The target was a phage protein from Pseudomonadota.

Target sequence: MSEEIKLIQPAPVLRDETGSFQHPDMPDFDEGDGDKVKAWVAEQGLKVTQARLEYADESVADRYFESGDPDFSYWEPDRPEGEGWFCLAIHDTDDGPVCWWARREVTP

Starting nanobody (VHH), numbered sequentially rather than by an antibody scheme: QVQLVESGGGMVQPGGSLRLSCAASGFTFSRYDMSWVRRAPGKGPEWVSTIWSEYGLESYAESVEGRFTISRDNAKNTLYLQMNSLKPEDTALYYCAKGAGSYPYLKFEYWGQGTQVTVSS

A model of the two together, with the target as the first chain:
Amino acid sequence: MSEEIKLIQPAPVLRDETGSFQHPDMPDFDEGDGDKVKAWVAEQGLKVTQARLEYADESVADRYFESGDPDFSYWEPDRPEGEGWFCLAIHDTDDGPVCWWARREVTP
Amino acid sequence: QVQLVESGGGMVQPGGSLRLSCAASGFTFSRYDMSWVRRAPGKGPEWVSTIWSEYGLESYAESVEGRFTISRDNAKNTLYLQMNSLKPEDTALYYCAKGAGSYPYLKFEYWGQGTQVTVSS
């Protein structure tokens, strides 16, 4: 085939001063873009899951939510079980910071 | 007050299917992540699946991937788990939970009473 779909690859996770990161090849999605997100994930052949600071160890969660400080750089998002997970994004939300983990689906 | 009521469990042979339901009340259902967790005899809780409020993303434990499908109907405040190709090791009490946790941490604020799924030949 002369046409190939460029598949997103793991990239260095370079978090900014508050702890935010977005993979350079991940599209910008707006609130309400659930259908577009799911379509992109399917097009890329990825499994995607999330980790939330809200669900992290109590000491980490309490630090963020009790301080009122937007800095969450000290949070190390839990990696999902299994091999091949890489980070797509770490960003704040109304319910606190979230991390997106992705893994390539195995093509038969 | 938050209430979660699971139903749809039962006995089934290996390879069979079941659909679990969880009726939710007492909170704005559509705003929260929702999960299924199971407890097999003599074992601790095992996360099964989460449907995330952000974009409606779905995640599954390795042991159920490709066989189970989580879904929600926000108009009916109901969470579902479609379980196909059931195996004896799927035998467990299945709980609906408000919230989510990344593996291996299971931090759920509220749990239902559970519905029993038994898979035996």

All structures and binding outcomes here were computed predictions, and none was measured experimentally.

## Variant 1: positions 52 and 100

The binder received phenylalanine in place of Trp52 in CDR2 and serine in place of Ala100 in CDR3. Trp52 had rested against target Gln50 and Arg52, while Ala100 had contacted target Tyr55 and hydrogen-bonded to it through the backbone.

The variant ranked about level with the start, which remained the working design. Phe52 kept only Gln50, and Ser100 grazed target Arg52 and Tyr55. The smaller aromatic ring appeared sufficient, even with some contacts lost.

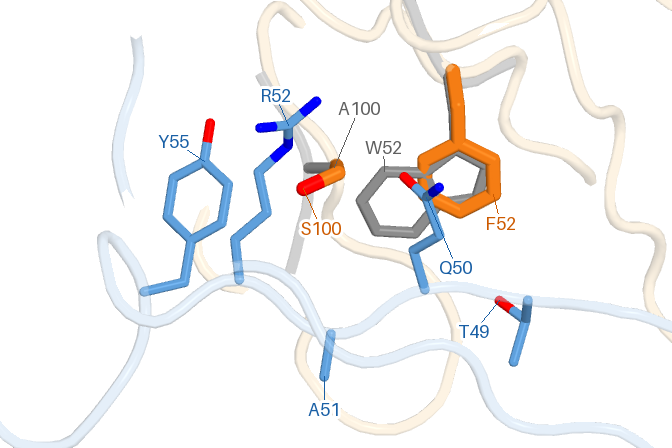
Phenylalanine in place of Trp52 and serine in place of Ala100 near target Gln50, Arg52 and Tyr55, with old side chains gray, new ones orange and target residues blue. In every panel, a dashed line is a polar contact in that particular model; the discussion ignores those that don't recur across predictions.

## Variant 2: positions 33 and 101

Phenylalanine went in place of CDR1 Asp33, and alanine in place of CDR3 Gly101. The aspartate had formed a salt bridge with target Arg52 and a hydrogen bond to target Tyr55; the glycine had no consistent partner.

This variant was predicted to bind far worse and could not be placed reliably on the target. Losing the charge pair was a plausible cause, though the added methyl group at 101 may also have mattered.

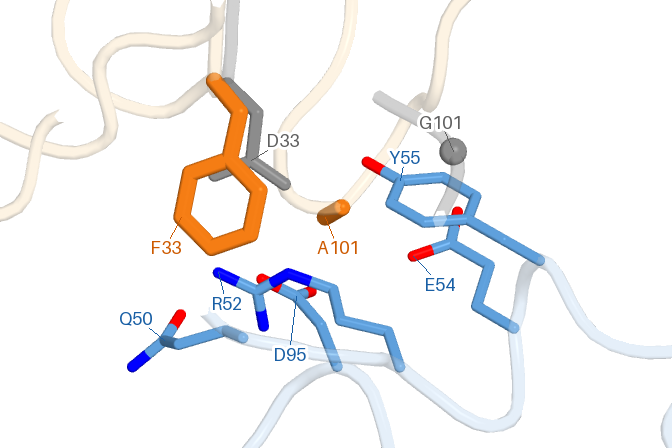
Phenylalanine in place of Asp33 and alanine in place of Gly101, overlaid on the earlier pose beside target Arg52 and Tyr55.

## Variant 3: positions 52 and 55

CDR2 took phenylalanine in place of both Trp52 and Tyr55. The tryptophan had met target Gln50 and Arg52. The tyrosine had lain against target Asp33, Gly34, Val37 and Trp100 and hydrogen-bonded to the backbone of target Asp30.

The pair underperformed in silico. Phe52 again kept only Gln50. Phe55 preserved the packing and added target Phe29, but had no hydroxyl for the backbone bond. Since Phe52 had been tolerated in variant 1, the missing hydroxyl seemed the likelier cost.

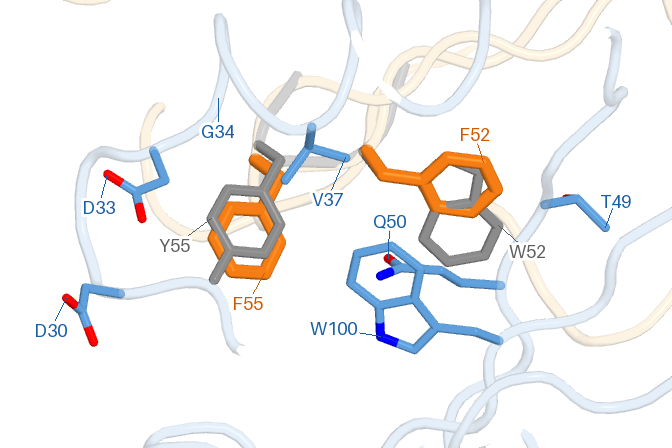
Phenylalanine in place of binder Tyr55 and Trp52, with target Asp30, Val37, Gln50 and Trp100.

## Variant 4: positions 54 and 55

The binder carried proline in place of Glu54 and phenylalanine in place of Tyr55. Glu54 had hydrogen-bonded to Gln50, His91 and Trp100 on the target's strands, and the tyrosine to the target's Asp30 backbone.

The variant ranked far lower, with no dependable binding mode. Proline restricts the backbone and may have distorted CDR2, compounding the loss of the hydroxyl.

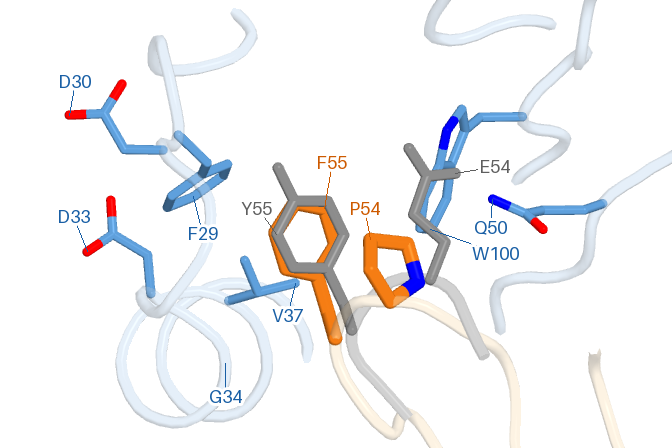
Proline in place of Glu54 and phenylalanine in place of Tyr55, near target Asp30, Gln50 and Trp100.

## Variant 5: positions 105 and 106

CDR3 received histidine in place of Tyr105, which had leaned on target Asp78, and tyrosine in place of Leu106, which had no persistent target contact.

The variant outperformed the start in silico and became the working design. His105 hydrogen-bonded to target Asp78 and packed against it, Ala56 and Asp57, while Tyr106 found no steady partner. A compact polar ring plausibly suited these acidic loops, although an indirect contribution from Tyr106 could not be excluded.

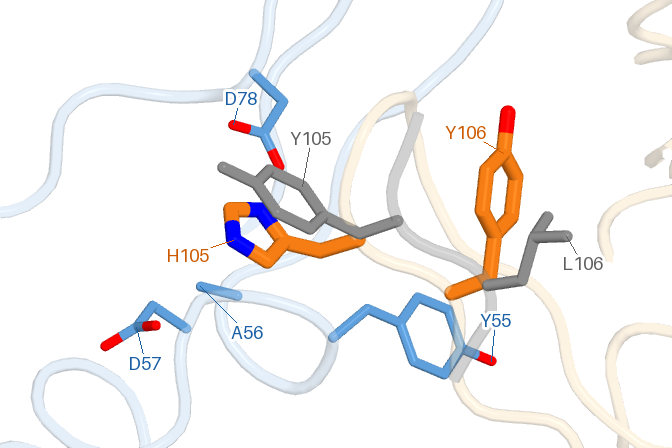
Histidine in place of Tyr105 and tyrosine in place of Leu106, with target Ala56, Asp57 and Asp78.

## Variant 6: positions 100 and 105

Serine was put in place of binder Ala100, which had contacted target Tyr55, and tyrosine in place of His105, which had engaged target Ala56, Asp57 and Asp78.

These substitutions were predicted to impair binding. Ser100 gained hydrogen bonds to target Gln50 and Tyr55, but Tyr105 only brushed Asp78. With Tyr106 still present, this supported a role for the histidine without isolating it.

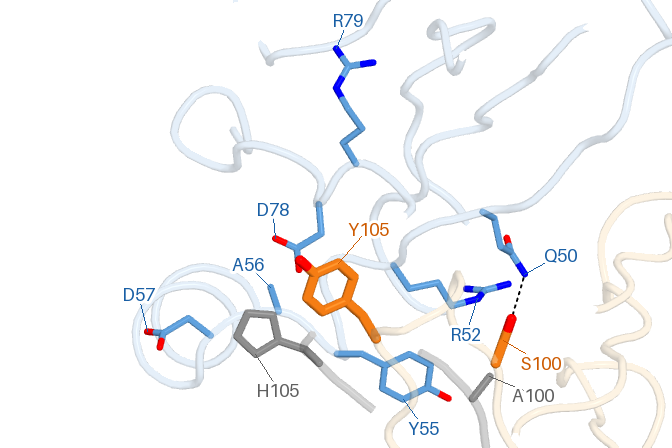
Tyrosine in place of His105 and serine in place of Ala100, near target Gln50, Tyr55 and Asp78.

## Variant 7: positions 57 and 102

The substitutions were arginine in place of CDR2 Leu57 and tyrosine in place of CDR3 Ser102. Leu57 had sat against target Gln50 and Trp100, and Ser102 had hydrogen-bonded to the Gln50 backbone.

Predicted binding was far worse, and the complex had no trustworthy arrangement. A charge at a packing position, or a bulky ring close to the target's strand, could have disrupted the fit.

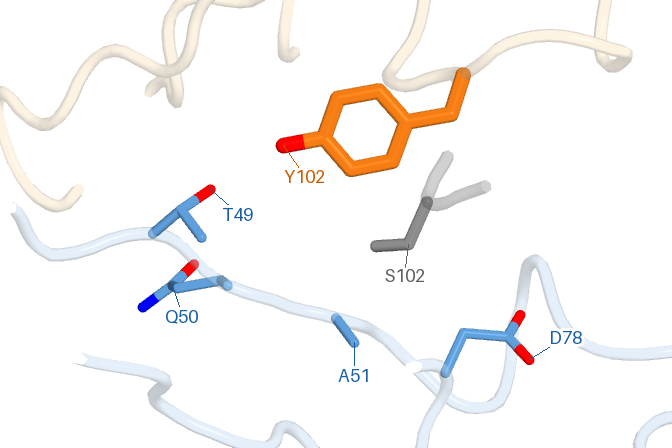
Tyrosine in place of Ser102, superposed on the earlier pose with target Gln50, Ala51 and Asp78.

## Variant 8: positions 56 and 102

Lysine stood in place of CDR2 Gly56, which had skimmed target Lys38, and proline in place of Ser102, the partner of the target's Gln50 backbone.

The combination was expected to reduce affinity. Lys56 bonded to Lys38 through its backbone, but Pro102 lost the hydrogen bond to Gln50, and binder His105 let go of target Ala56 and Asp57. Proline's rigidity and lack of a hydrogen-bond donor may have loosened CDR3's hold.

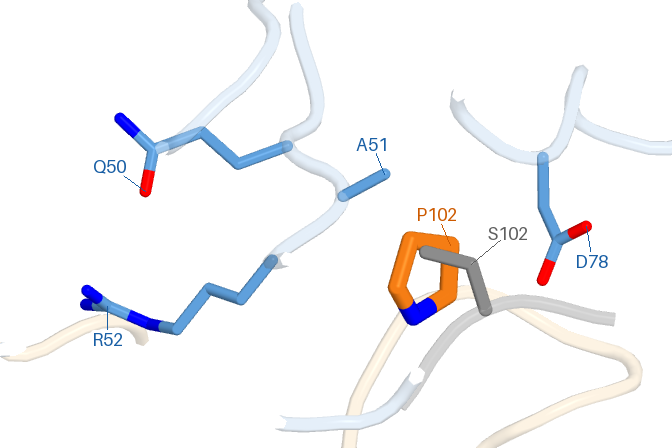
Proline in place of Ser102, beside target Gln50, Ala51, Arg52 and Asp78.

## Variant 9: positions 55 and 102

This variant had arginine in place of binder Tyr55 and threonine in place of Ser102. The tyrosine had occupied the site around target Asp30, Val37 and Trp100, and the serine had bonded to the target's Gln50 backbone.

It ranked lower than the working design. Arg55 made only glancing contact with target Gly34, Lys38 and Trp100, and Thr102 lay against target Asp78. Both bonds to the target's backbone were gone, and flexible arginine probably filled the ring's site poorly.

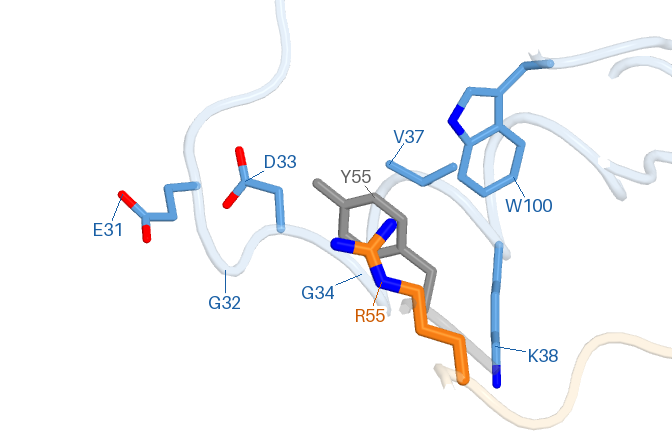
Arginine in place of binder Tyr55, near target Gly34, Val37, Lys38 and Trp100.

## Variant 10: positions 52 and 59

CDR2 received glutamine in place of Trp52 and leucine in place of Ser59. Both old residues had hydrogen-bonded to target Thr49, and Trp52 had also covered target Gln50, Arg52 and Tyr55.

The variant underperformed by a wide margin in silico, and its position on the target was uncertain. Removing an aromatic surface and a small polar contact together likely undermined recognition of this strand.

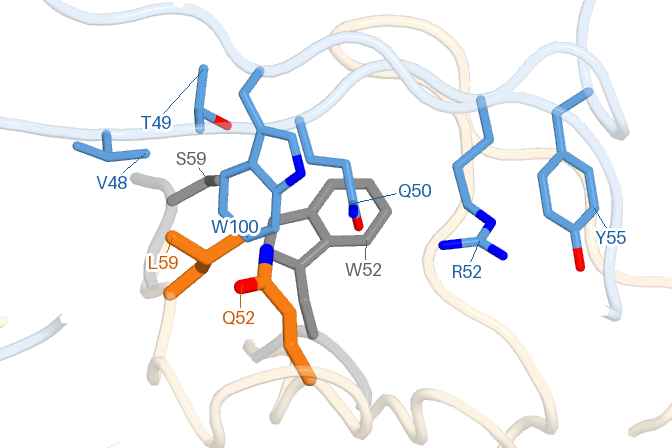
Glutamine in place of Trp52 and leucine in place of Ser59, with target Thr49, Gln50 and Arg52.

## Variant 11: positions 57 and 105

Valine went in place of binder Leu57, a neighbor of target Gln50 and Trp100, and methionine in place of His105, which had hydrogen-bonded to target Asp78.

The variant was predicted to bind worse. Val57 retained the packing and added target Val48, whereas Met105 made only faint contacts. Loss of the polar bond to Asp78 seemed the more likely explanation.

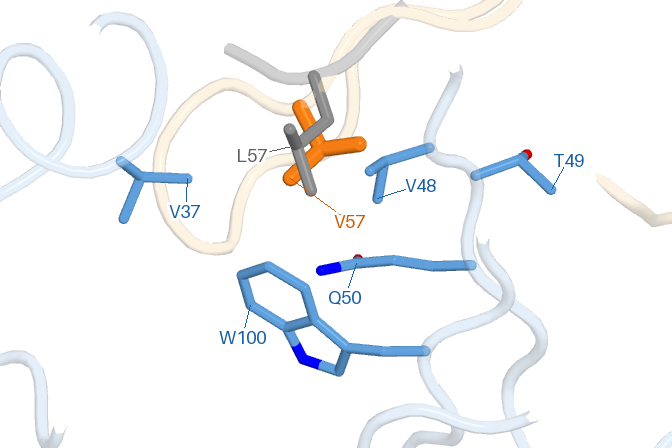
Valine in place of Leu57, with target Val48, Gln50 and Trp100.

## Variant 12: positions 102 and 103

CDR3 took asparagine in place of Ser102 and glutamine in place of Tyr103. The serine had bonded to the target's Gln50 backbone, while the tyrosine had scarcely reached target Asp78 and Arg79.

The pair was predicted to improve binding and was carried into the working design. Asn102 hydrogen-bonded to the backbones of both Gln50 and Asp78 and packed against Asp78 and Arg79; Gln103 stayed peripheral. The longer amide at 102 may have helped by bridging the target's strand and loop.

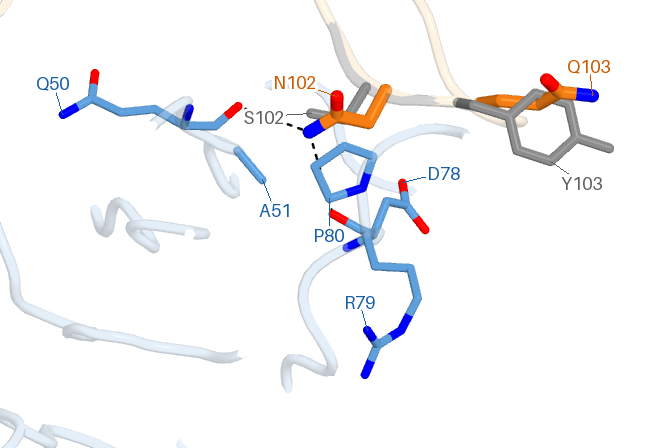
Asparagine in place of Ser102 and glutamine in place of Tyr103, near target Gln50, Asp78 and Arg79.

## Variant 13: positions 31 and 55

The binder received phenylalanine in place of CDR1 Arg31 and alanine in place of Tyr55. Arg31 had formed a salt bridge with target Asp95, and the tyrosine had nestled among target Asp30, Gly34, Val37 and Trp100.

The variant ranked far lower, and no reliable complex emerged. Either the lost charge pair or the vacated aromatic site could have been responsible.

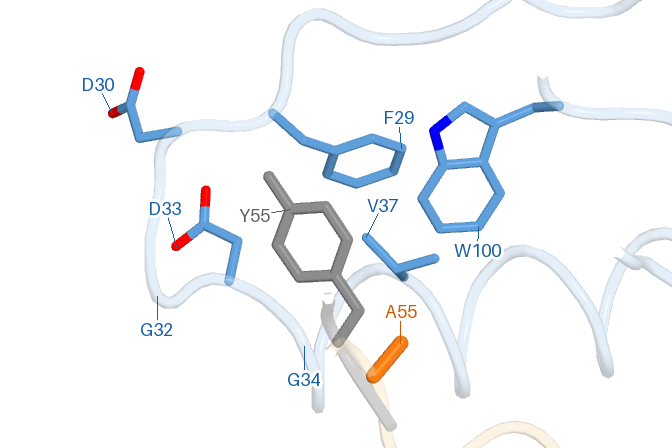
Alanine in place of binder Tyr55, with target Asp30, Gly34, Val37 and Trp100.

## Variant 14: positions 99 and 101

Isoleucine was put in place of Gly99 and phenylalanine in place of Gly101. Both CDR3 glycines had only lightly touched target Tyr55.

The substitutions were expected to reduce affinity sharply. Ile99 now pressed on that tyrosine and Phe101 hardly reached it, while binder Ala100 lost its contact there. These modest changes did not explain so large a drop; the loop may have needed glycine's small size or backbone freedom.

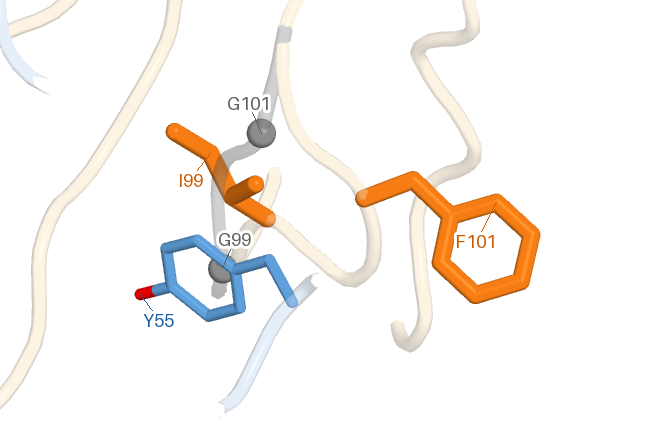
Isoleucine in place of Gly99 and phenylalanine in place of Gly101, beside target Tyr55.

## Variant 15: positions 33 and 99

The binder carried glutamate in place of Asp33 and serine in place of Gly99. Asp33 had held target Arg52 by a salt bridge and target Tyr55 by a hydrogen bond, and Gly99 had grazed the same tyrosine.

This variant was predicted to bind far worse, with no well-defined placement. Keeping the negative charge was not enough, which suggested that aspartate's exact reach, glycine at 99, or both mattered.

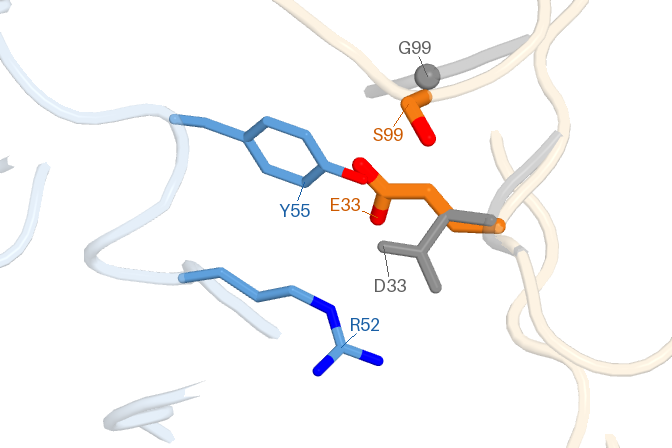
Glutamate in place of Asp33 and serine in place of Gly99, overlaid on the earlier pose with target Arg52 and Tyr55.

## Variant 16: positions 54 and 59

CDR2 had arginine in place of Glu54 and glycine in place of Ser59. The old residues had hydrogen-bonded to target Gln50 and Thr49, respectively.

The variant underperformed severely in silico, leaving its binding mode unresolved. A long cation may have been unwelcome near target Arg52, and glycine lacked serine's hydroxyl for Thr49.

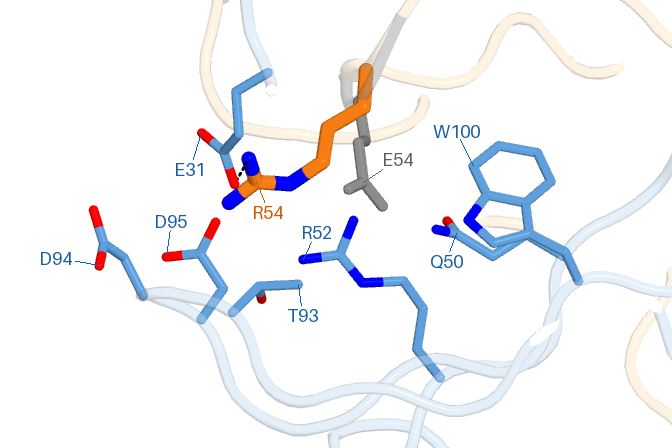
Arginine in place of binder Glu54, near target Gln50, Arg52, Asp95 and Trp100.

## Variant 17: positions 52 and 54

Phenylalanine went in place of binder Trp52 and leucine in place of Glu54. Trp52 had hydrogen-bonded to target Thr49 and contacted target Gln50, Arg52 and Tyr55. Glu54 by then bonded only to Gln50.

The variant ranked higher and became the working design. Both new side chains lay against Gln50, and Leu54 also reached target Val98. Binder Leu57 gained target Val37, and Asn102 gained target Ala51 and a bond to the Arg52 backbone. Because Phe52 had brought no evident gain in earlier pairings, leucine's fit to a partly nonpolar patch was the likelier source.

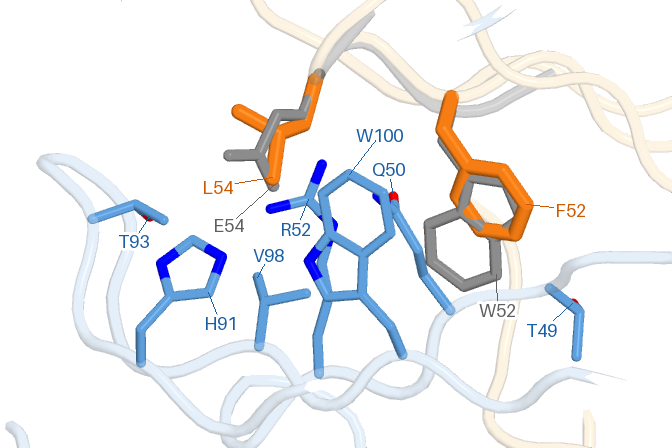
Leucine in place of Glu54 and phenylalanine in place of Trp52, with target Gln50, Val98 and Trp100.

## Variant 18: positions 100 and 103

CDR3 received phenylalanine in place of Ala100, which had rested on target Tyr55, and methionine in place of Gln103, which had rested on target Pro80.

The pair was predicted to impair binding. Both contacts survived and Met103 added target Ala51 and Asp78, but binder Asn102 lost target Ala51, Tyr55 and its bond to the Arg52 backbone. The larger neighbors probably displaced the asparagine.

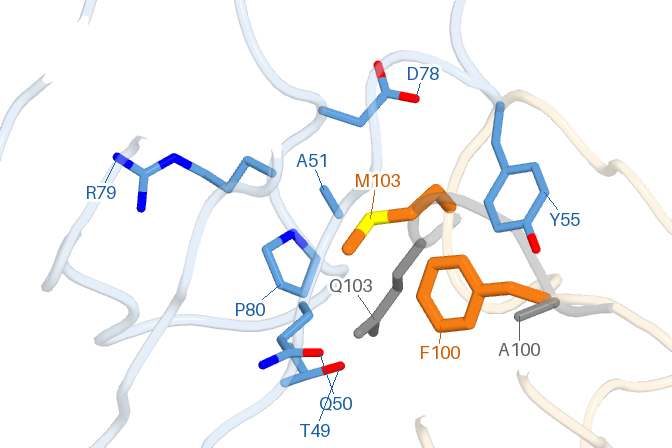
Methionine in place of Gln103 and phenylalanine in place of Ala100, near target Ala51, Tyr55, Asp78 and Pro80.

## The resulting design

Variant 17 was the best overall, ranking far higher than the start with a confidently predicted interface. It carried Phe52, Leu54, Asn102, Gln103, His105 and Tyr106, accumulated from variants 5, 12 and 17.

Final sequence: QVQLVESGGGMVQPGGSLRLSCAASGFTFSRYDMSWVRRAPGKGPEWVSTIFSLYGLESYAESVEGRFTISRDNAKNTLYLQMNSLKPEDTALYYCAKGAGNQPHYKFEYWGQGTQVTVSS

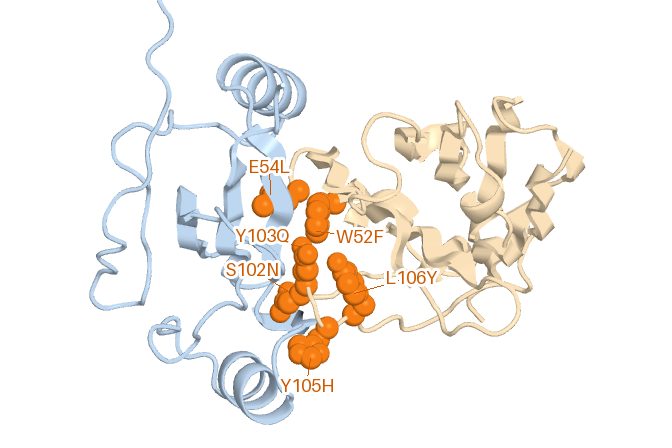
The whole final complex, with the target pale blue, the binder pale orange and side chains that differ from the start as orange spheres.

## What the predictions favored

Substitutions always came in pairs, so preferences at single positions remained inferences. In CDR1, the predictions favored complementary charges: Arg31 facing target Asp95, and a short acidic Asp33 facing target Arg52 and Tyr55. Framework Glu62 and Glu65 paired with target Arg103 and Lys47, but were never varied.

In CDR2, they favored an aromatic ring at 52 and leucines at 54 and 57, surrounding target Gln50 and reaching Val37, Val98 and Trp100. Binder Tyr55 supplied both a ring for packing and a hydroxyl for the backbone of target Phe29 and Asp30, while small, polar Ser59 bonded to target Thr49.

In CDR3, they favored small residues at 99 to 101 beside target Tyr55, followed by Asn102, whose amide could reach the target's backbone. Histidine was preferred at 105, although its contacts around target Asp78 were not among those of the final interface.

The predictions argued against added bulk at 99 to 101, proline at 54 or 102, arginine at 54, 55 or 57, and giving up the CDR1 salt bridges or the hydroxyls of binder Tyr55 and Ser59. Extra packing did not appear to make up for a lost hydrogen bond to the target's backbone.